User: The target is a glutaredoxin domain-containing protein, or possibly one domain of it: MNKTPIVFSMEGCPHCDNLKKQLKERKIDFIEKDVDKKENEVLYESFSKKVDSTYLPAVLIGKKAFIAEKSYKTIDQAVDIIESYLQELSHRENR
The starting design is a nanobody, numbered sequentially along its chain: QVQLQESGGGLVQAGGSLRLSCAASGNIGFIYSMGWYRQAPGKEREFVAAIKWNGRTGYADSVKGRFTISRDNAKNTVYLQMNSLKPEDTAVYYCASTGLSYWGQGTQVTVSS
How does it sit?

Reply: CDR1 runs along target Thr54 to Leu56, pairing backbone with backbone, and reaches target His15 and the Ala68 to Thr74 stretch. CDR2 meets target Met10, Asp36 and Glu41, while CDR3 rests against target Asp52. All structures and binding outcomes here are computed, not measured.

User: The first step puts leucine in place of Ile28, which packs against target His15, Ala68 and Tyr72 to Thr74. Does the modelled complex tighten or loosen?

Reply: It loosens, and no reliable pose emerges. The two residues are equal in size, so isoleucine's branch near the backbone may matter. Ile28 stays.

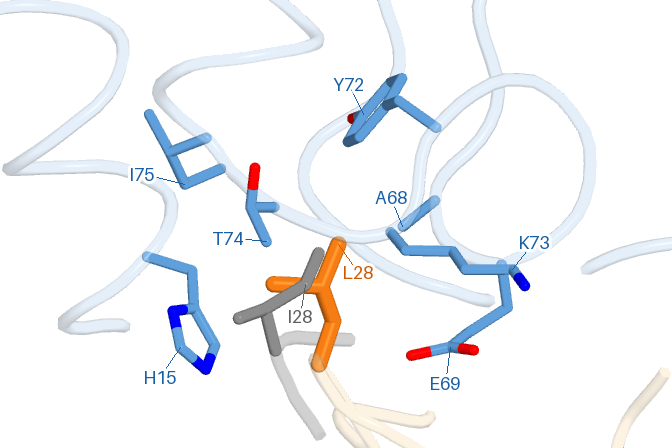
Leucine in place of Ile28 near target His15 and Tyr72, with the old side chain gray, the new orange and target residues blue. In every panel, a dashed line is a polar contact in that particular model; the text follows the consensus of the predictions, so the two can differ.

User: Suppose tyrosine replaces that same Ile28, and phenylalanine replaces Tyr102, which touches target Asp52. Which way would predicted binding move?

Reply: Downward, most likely, so neither is kept. The pose is uncertain. A ring may be too bulky at 28, but the two effects cannot be separated.

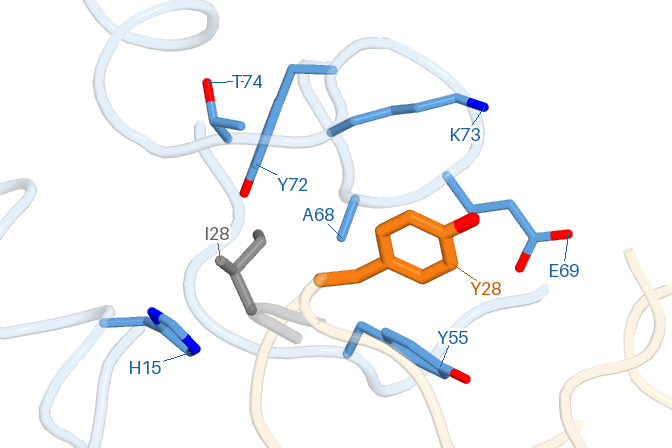
Tyrosine in place of Ile28, with target His15, Tyr55 and Tyr72.

User: Binder Tyr32 lies against target Met10, Val35, Tyr44, Thr54 and Leu56 and hydrogen-bonds to Asp36. Evaluate methionine in its place.

Reply: Predicted affinity decreases, with no dependable pose. Methionine is hydrophobic but probably cannot stand in for a flat ring tipped with a hydroxyl. Tyr32 stays.

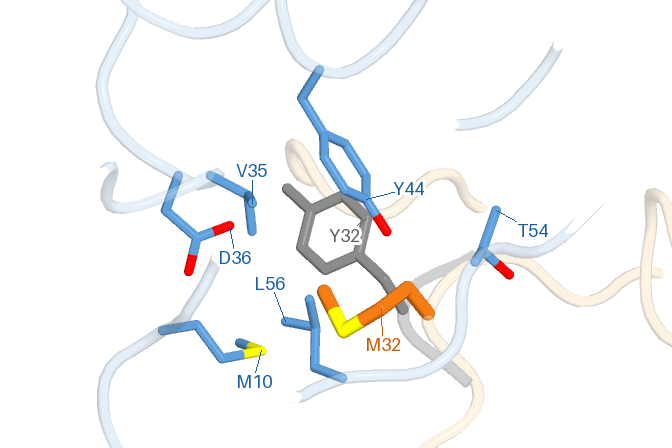
Methionine in place of Tyr32, with target Met10, Asp36 and Tyr44.

User: Binder Ser33 makes a backbone hydrogen bond to target Thr54. True or false: with isoleucine there, predicted binding is about the same?

Reply: False; it is better, and Ile33 joins the working design. It packs on Thr54, and binder Tyr32 gains a hydrogen bond to the target's Val35 backbone. A branched side chain may steady this extended stretch.

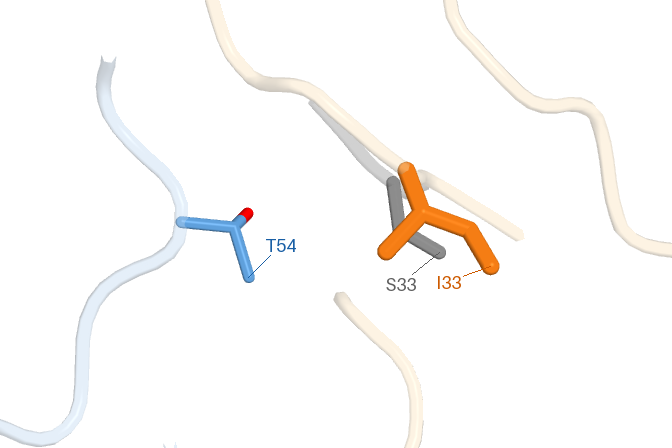
Isoleucine in place of Ser33, beside target Thr54.

User: Next come arginine in place of Asn27, asparagine in place of Gly29 and arginine in place of Trp53. The first two old residues bond through their backbones to target Glu69; Trp53 touches target Met10 and Glu11. How does this stack up?

Reply: Far behind the working design in the prediction, so it is dropped. Without a credible pose, no single substitution can be blamed.

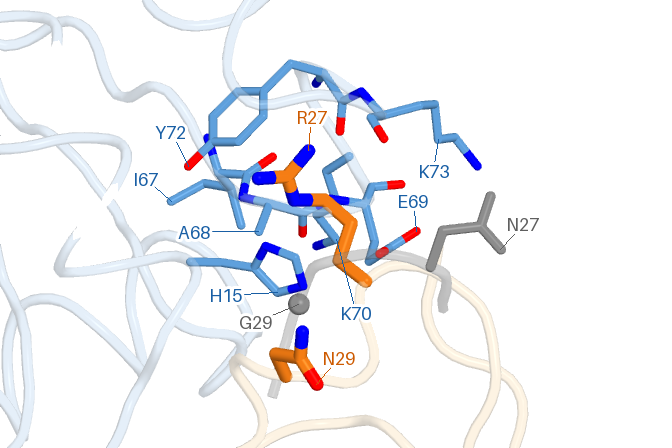
Arginine in place of Asn27 and asparagine in place of Gly29, laid onto the earlier pose near target His15 and Glu69.

User: Arginine replaces Gly26, which grazes target Glu69, and tyrosine replaces Ser97, which hydrogen-bonds to target Thr54. Is the modelled complex tighter or looser?

Reply: Much looser, and both are discarded. The pose is unresolved, so crowding by either large side chain is only a guess.

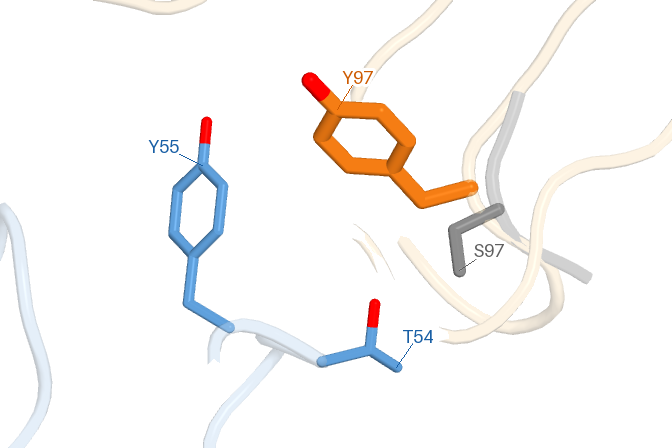
Tyrosine in place of Ser97, with target Thr54 and Tyr55.

User: If valine replaces Ile28, against target His15 and Ala68 to Thr74, where would predicted binding go?

Reply: Upward, most likely, and Val28 is kept. It leaves His15 but adds packing on target Glu69 and Ile75, while binder Trp53 picks up target Cys13. Valine shares isoleucine's early branch, which leucine lacks, suggesting that a compact, beta-branched shape suits this spot.

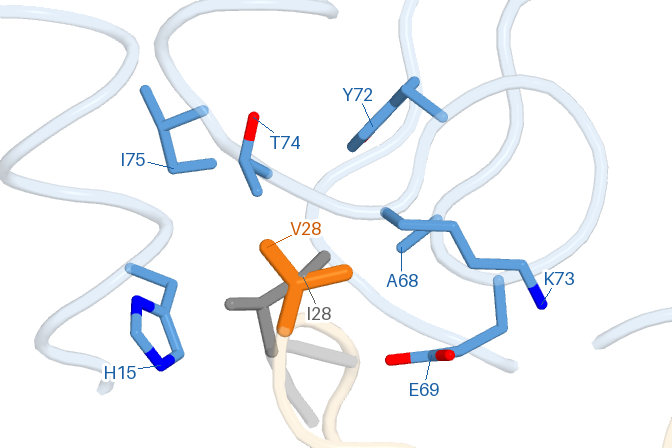
Valine in place of Ile28, with target Ala68, Tyr72 and Ile75.

User: Evaluate phenylalanine in place of Gly29, threonine in place of Phe30 and arginine in place of Asn54. Gly29 bonds to target Glu69, Phe30 covers target Cys13 to His15, and Asn54 bonds to target Asp36.

Reply: Predicted affinity increases, and all three carry forward. The pose shifts, and binder Ser25 and Asn27 lose their backbone bonds. Phe29 settles among target His15, Pro57, Ala68 and Tyr72 to Ile75, largely where Val28 sat. Thr30 touches target Met10 and retains the backbone pairing with Leu56. Arg54 forms a salt bridge with Asp36 and bonds to the target's Glu11 backbone. Burying a ring and pairing charges could both help.

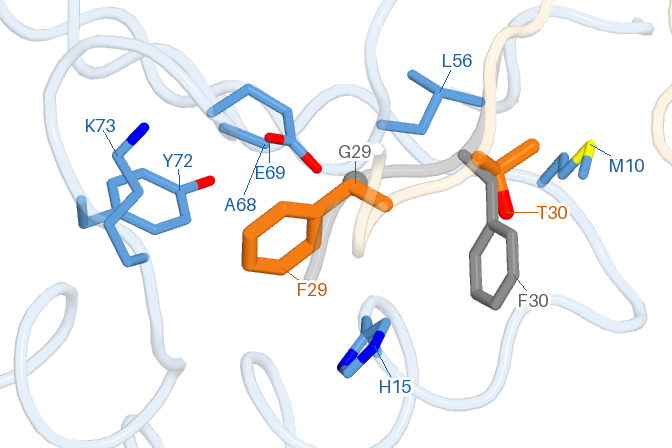
Phenylalanine in place of Gly29 and threonine in place of Phe30, with target Met10, His15 and Tyr72.

User: Histidine replaces Val28, now holding target Glu69 by its backbone, and lysine replaces Phe29 in that pocket. True or false: predicted binding is about equal?

Reply: False; it is far worse, so neither stays. His28 makes only glancing contact. Lys29 gains a salt bridge with Glu69 but gives up most of the ring's packing, which the charge pair apparently cannot repay.

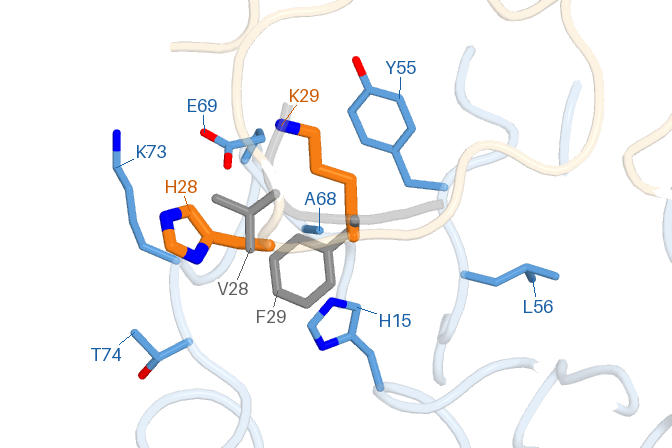
Lysine in place of Phe29 and histidine in place of Val28, with target His15, Glu69 and Lys73.

User: How about isoleucine in place of Ser97, now only brushing target Thr54, with threonine in place of Gly99, whose backbone bonds to target Asp52?

Reply: The pair is predicted to come out ahead and is adopted. Ile97 packs on target Tyr55, and Thr99 keeps the backbone bond. Covering that aromatic ring is a plausible gain, though neither substitution is tested alone.

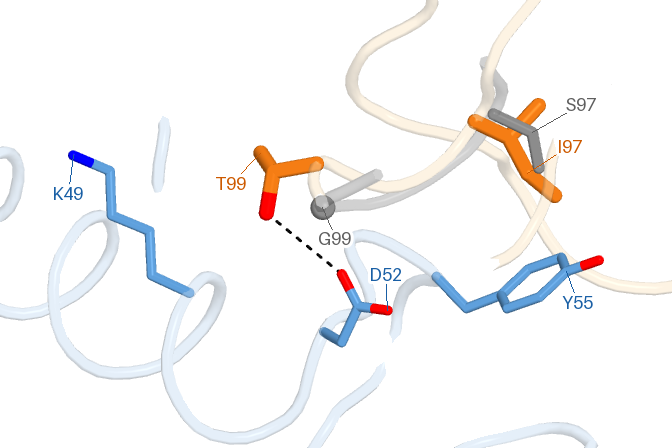
Isoleucine in place of Ser97 and threonine in place of Gly99, with target Asp52 and Tyr55.

User: Arginine replaces Lys52, salt-bridged to target Glu41, and lysine replaces Thr98, which packs on and hydrogen-bonds to target Asp52. Does the modelled complex tighten or loosen?

Reply: It loosens greatly, and both are dropped. Arg52 bridges target Glu41 and Glu45, but Lys98 hardly reaches Asp52, and binder Tyr32 loses packing on target Asp36. Threonine's short-range fit may matter more than added charge.

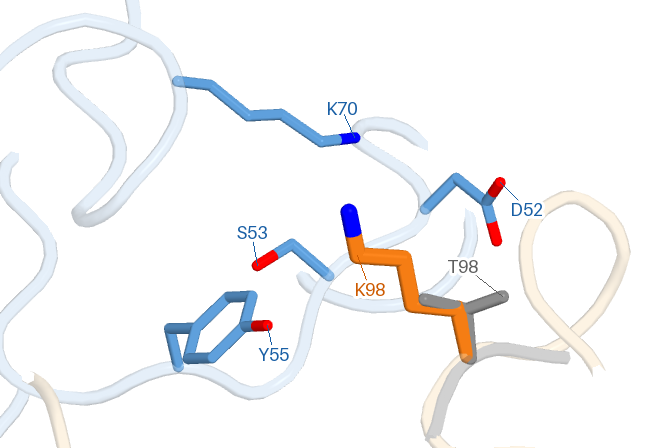
Lysine in place of Thr98, with target Asp52, Ser53 and Tyr55.

User: Suppose serine replaces Tyr32, which sits among target Met10, Tyr44 and Leu56 and bonds to Val35 and Asp36. Which way would predicted binding move?

Reply: Sharply downward, with no trustworthy pose, so Tyr32 remains. Serine has a hydroxyl but presumably is too short to fill the site or reach those partners.

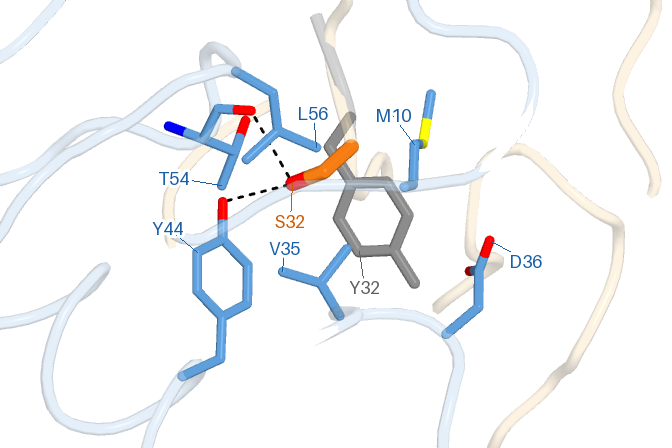
Serine in place of Tyr32, with target Val35, Asp36 and Tyr44.

User: Evaluate glycine in place of Phe29, which packs against target His15, Ala68, Tyr72 and Ile75.

Reply: Predicted affinity falls steeply. Glycine only skims the pocket, and new packing by binder Val2 and Val28 does not compensate. This lone substitution shows how much the modelled interface now depends on Phe29, which stays.

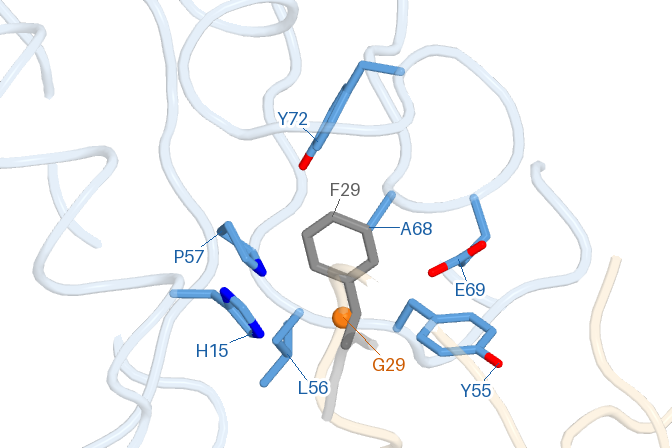
Glycine in place of Phe29, with target His15, Ala68 and Tyr72.

User: Arginines replace Thr99 and Leu100. Both old residues bond by their backbones to target Asp52, and Leu100 also packs on it. True or false: predicted binding is about equal?

Reply: False; it is better, and both are kept. The Asp52 contacts persist. Arg99 adds a hydrogen bond to target Ser48 and packs on Lys49, while Arg100 bonds to the Lys49 backbone. Long hydrogen-bond donors seem to suit this helix end.

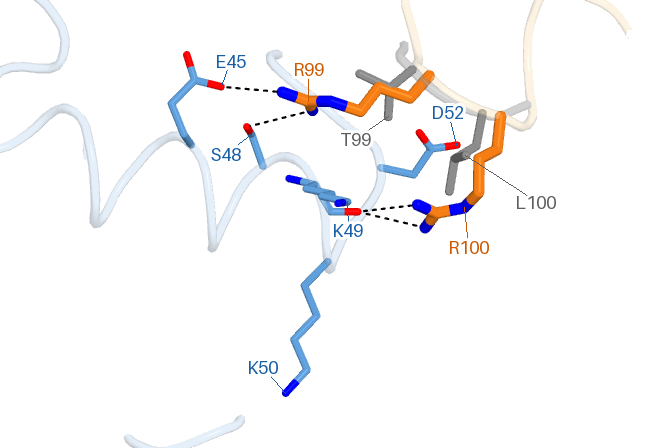
Arginines in place of Thr99 and Leu100, with target Ser48, Lys49 and Asp52.

User: Glutamate replaces Thr30, which touches target Met10 and pairs with Leu56, and asparagine replaces Arg56, salt-bridged to target Glu41. How does that compare?

Reply: It falls behind in the prediction and is set aside. Glu30 gains a hydrogen bond to target His15, but Asn56 has no stable contact, and binder Lys52 also loses Glu41. Abandoning that acid is a likely cost.

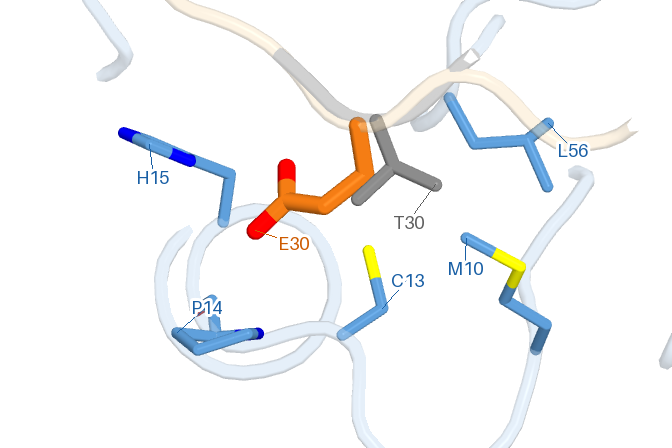
Glutamate in place of Thr30, with target Met10, Cys13 and His15.

User: Histidines replace Val28 and Thr98, bonded to target Glu69 and Asp52 respectively, and tyrosine replaces Arg99, which meets target Ser48 and Lys49. Is the modelled complex tighter or looser?

Reply: Looser, so none is kept. His28 bonds to target His15 instead, His98 trades its Asp52 bond for bonds to target Thr54, and Tyr99 retains Ser48. Binder Phe29 loses target Pro57, Thr74 and its Glu69 bond, which may outweigh the new contacts.

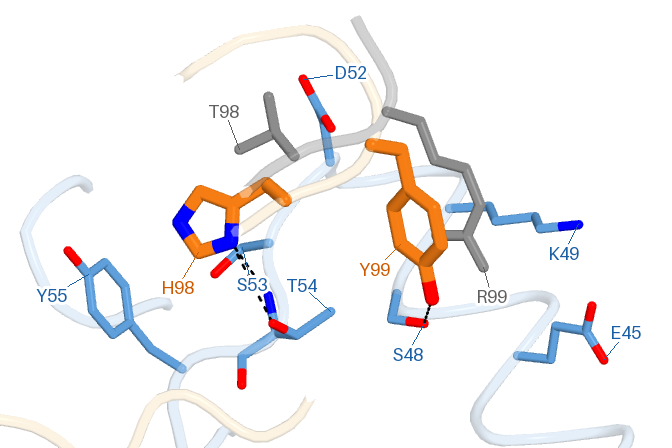
Tyrosine in place of Arg99 and histidine in place of Thr98, with target Ser48, Asp52 and Thr54.

User: Suppose serine replaces Ile97, on target Tyr55, and isoleucine replaces Thr98, on target Asp52. Where would predicted binding go?

Reply: Far downward, with no convincing pose, and both are discarded. The pair removes a hydrophobic contact and a hydrogen-bonding hydroxyl; either loss could be responsible.

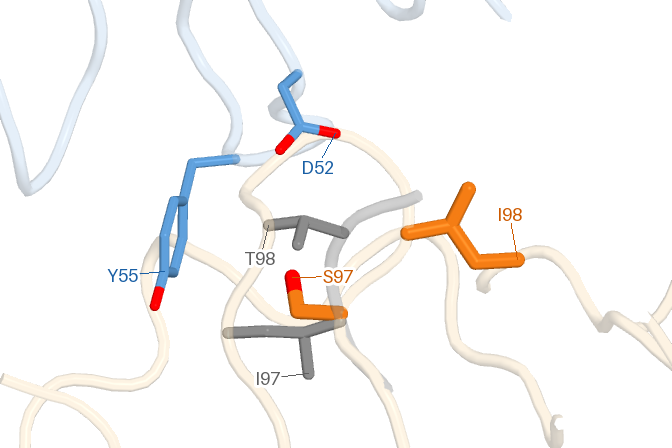
Isoleucine in place of Thr98 and serine in place of Ile97, laid onto the earlier pose with target Asp52 and Tyr55.

User: Evaluate tryptophan in place of Thr30, beside target Met10, with phenylalanine in place of Tyr32, which bonds to target Val35 and Asp36.

Reply: Predicted affinity drops greatly, so neither stays. Phe32 preserves the packing but loses both bonds. Trp30 spreads over target Cys13 to His15, while binder Val28 and Phe29 lose their Glu69 bonds. The missing hydroxyl, a displaced loop or both may explain it.

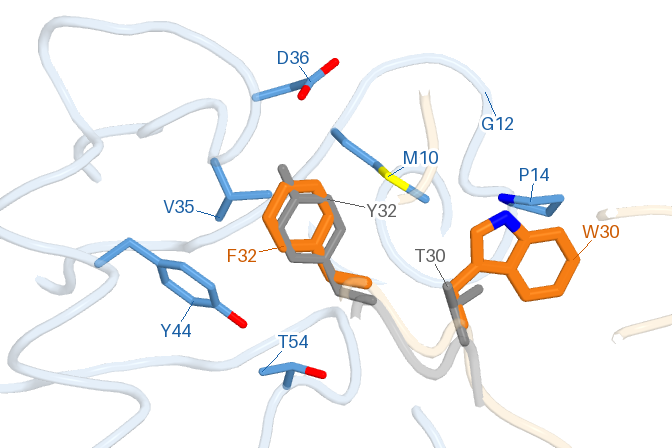
Phenylalanine in place of Tyr32 and tryptophan in place of Thr30, with target Met10, Val35 and Asp36.

User: Glycine replaces Phe29 in the target's His15 pocket, leucine replaces Ile33 on target Thr54, and threonine replaces Arg99 at target Ser48. True or false: predicted binding is about equal?

Reply: False; it is far worse, and all are dropped. Leu33 keeps its contacts, but Thr99 has no lasting ones and Gly29 leaves the pocket nearly empty. Removing Phe29 alone is already very costly, so it probably explains much of this.

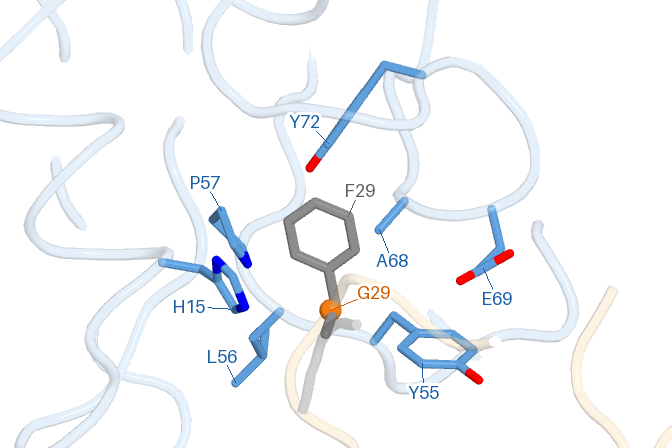
Glycine in place of Phe29, with target His15, Pro57 and Tyr72.

User: Which design is best overall?

Reply: The working design with Val28, Phe29, Thr30, Ile33, Arg54, Ile97, Arg99 and Arg100. It has a confidently modelled interface and is predicted to bind far better than the start.
Its sequence is: QVQLQESGGGLVQAGGSLRLSCAASGNVFTIYIMGWYRQAPGKEREFVAAIKWRGRTGYADSVKGRFTISRDNAKNTVYLQMNSLKPEDTAVYYCAITRRSYWGQGTQVTVSS

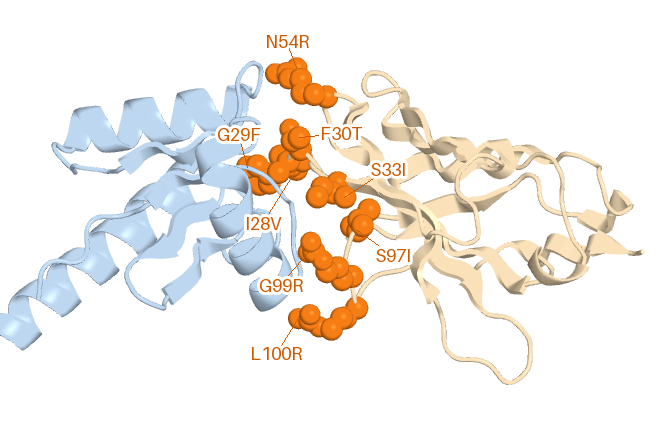
The final complex, with the target pale blue, the binder pale orange and side chains that differ from the start as orange spheres.

User: What does this target want from a binder?

Reply: The predictions favor two aromatic anchors in CDR1: Phe29 in the pocket around target His15 and Tyr72, and Tyr32 packed by target Met10 with its hydroxyl toward Val35 and Asp36. Around them, compact branched residues suit binder positions 28, 30 and 33, alongside backbone pairing with target Thr54 and Leu56.

In CDR2, they favor positive side chains at 52, 54 and 56, facing target Asp36 and Glu41. In CDR3, they favor Ile97 on target Tyr55, Thr98 bonded to Asp52, and arginines at 99 and 100 reaching Ser48 and Lys49, though these preferences come from combined substitutions.

They argue against shrinking either anchor, placing leucine or rings at 28, and trading close packing or an established hydrogen bond for an extra charge.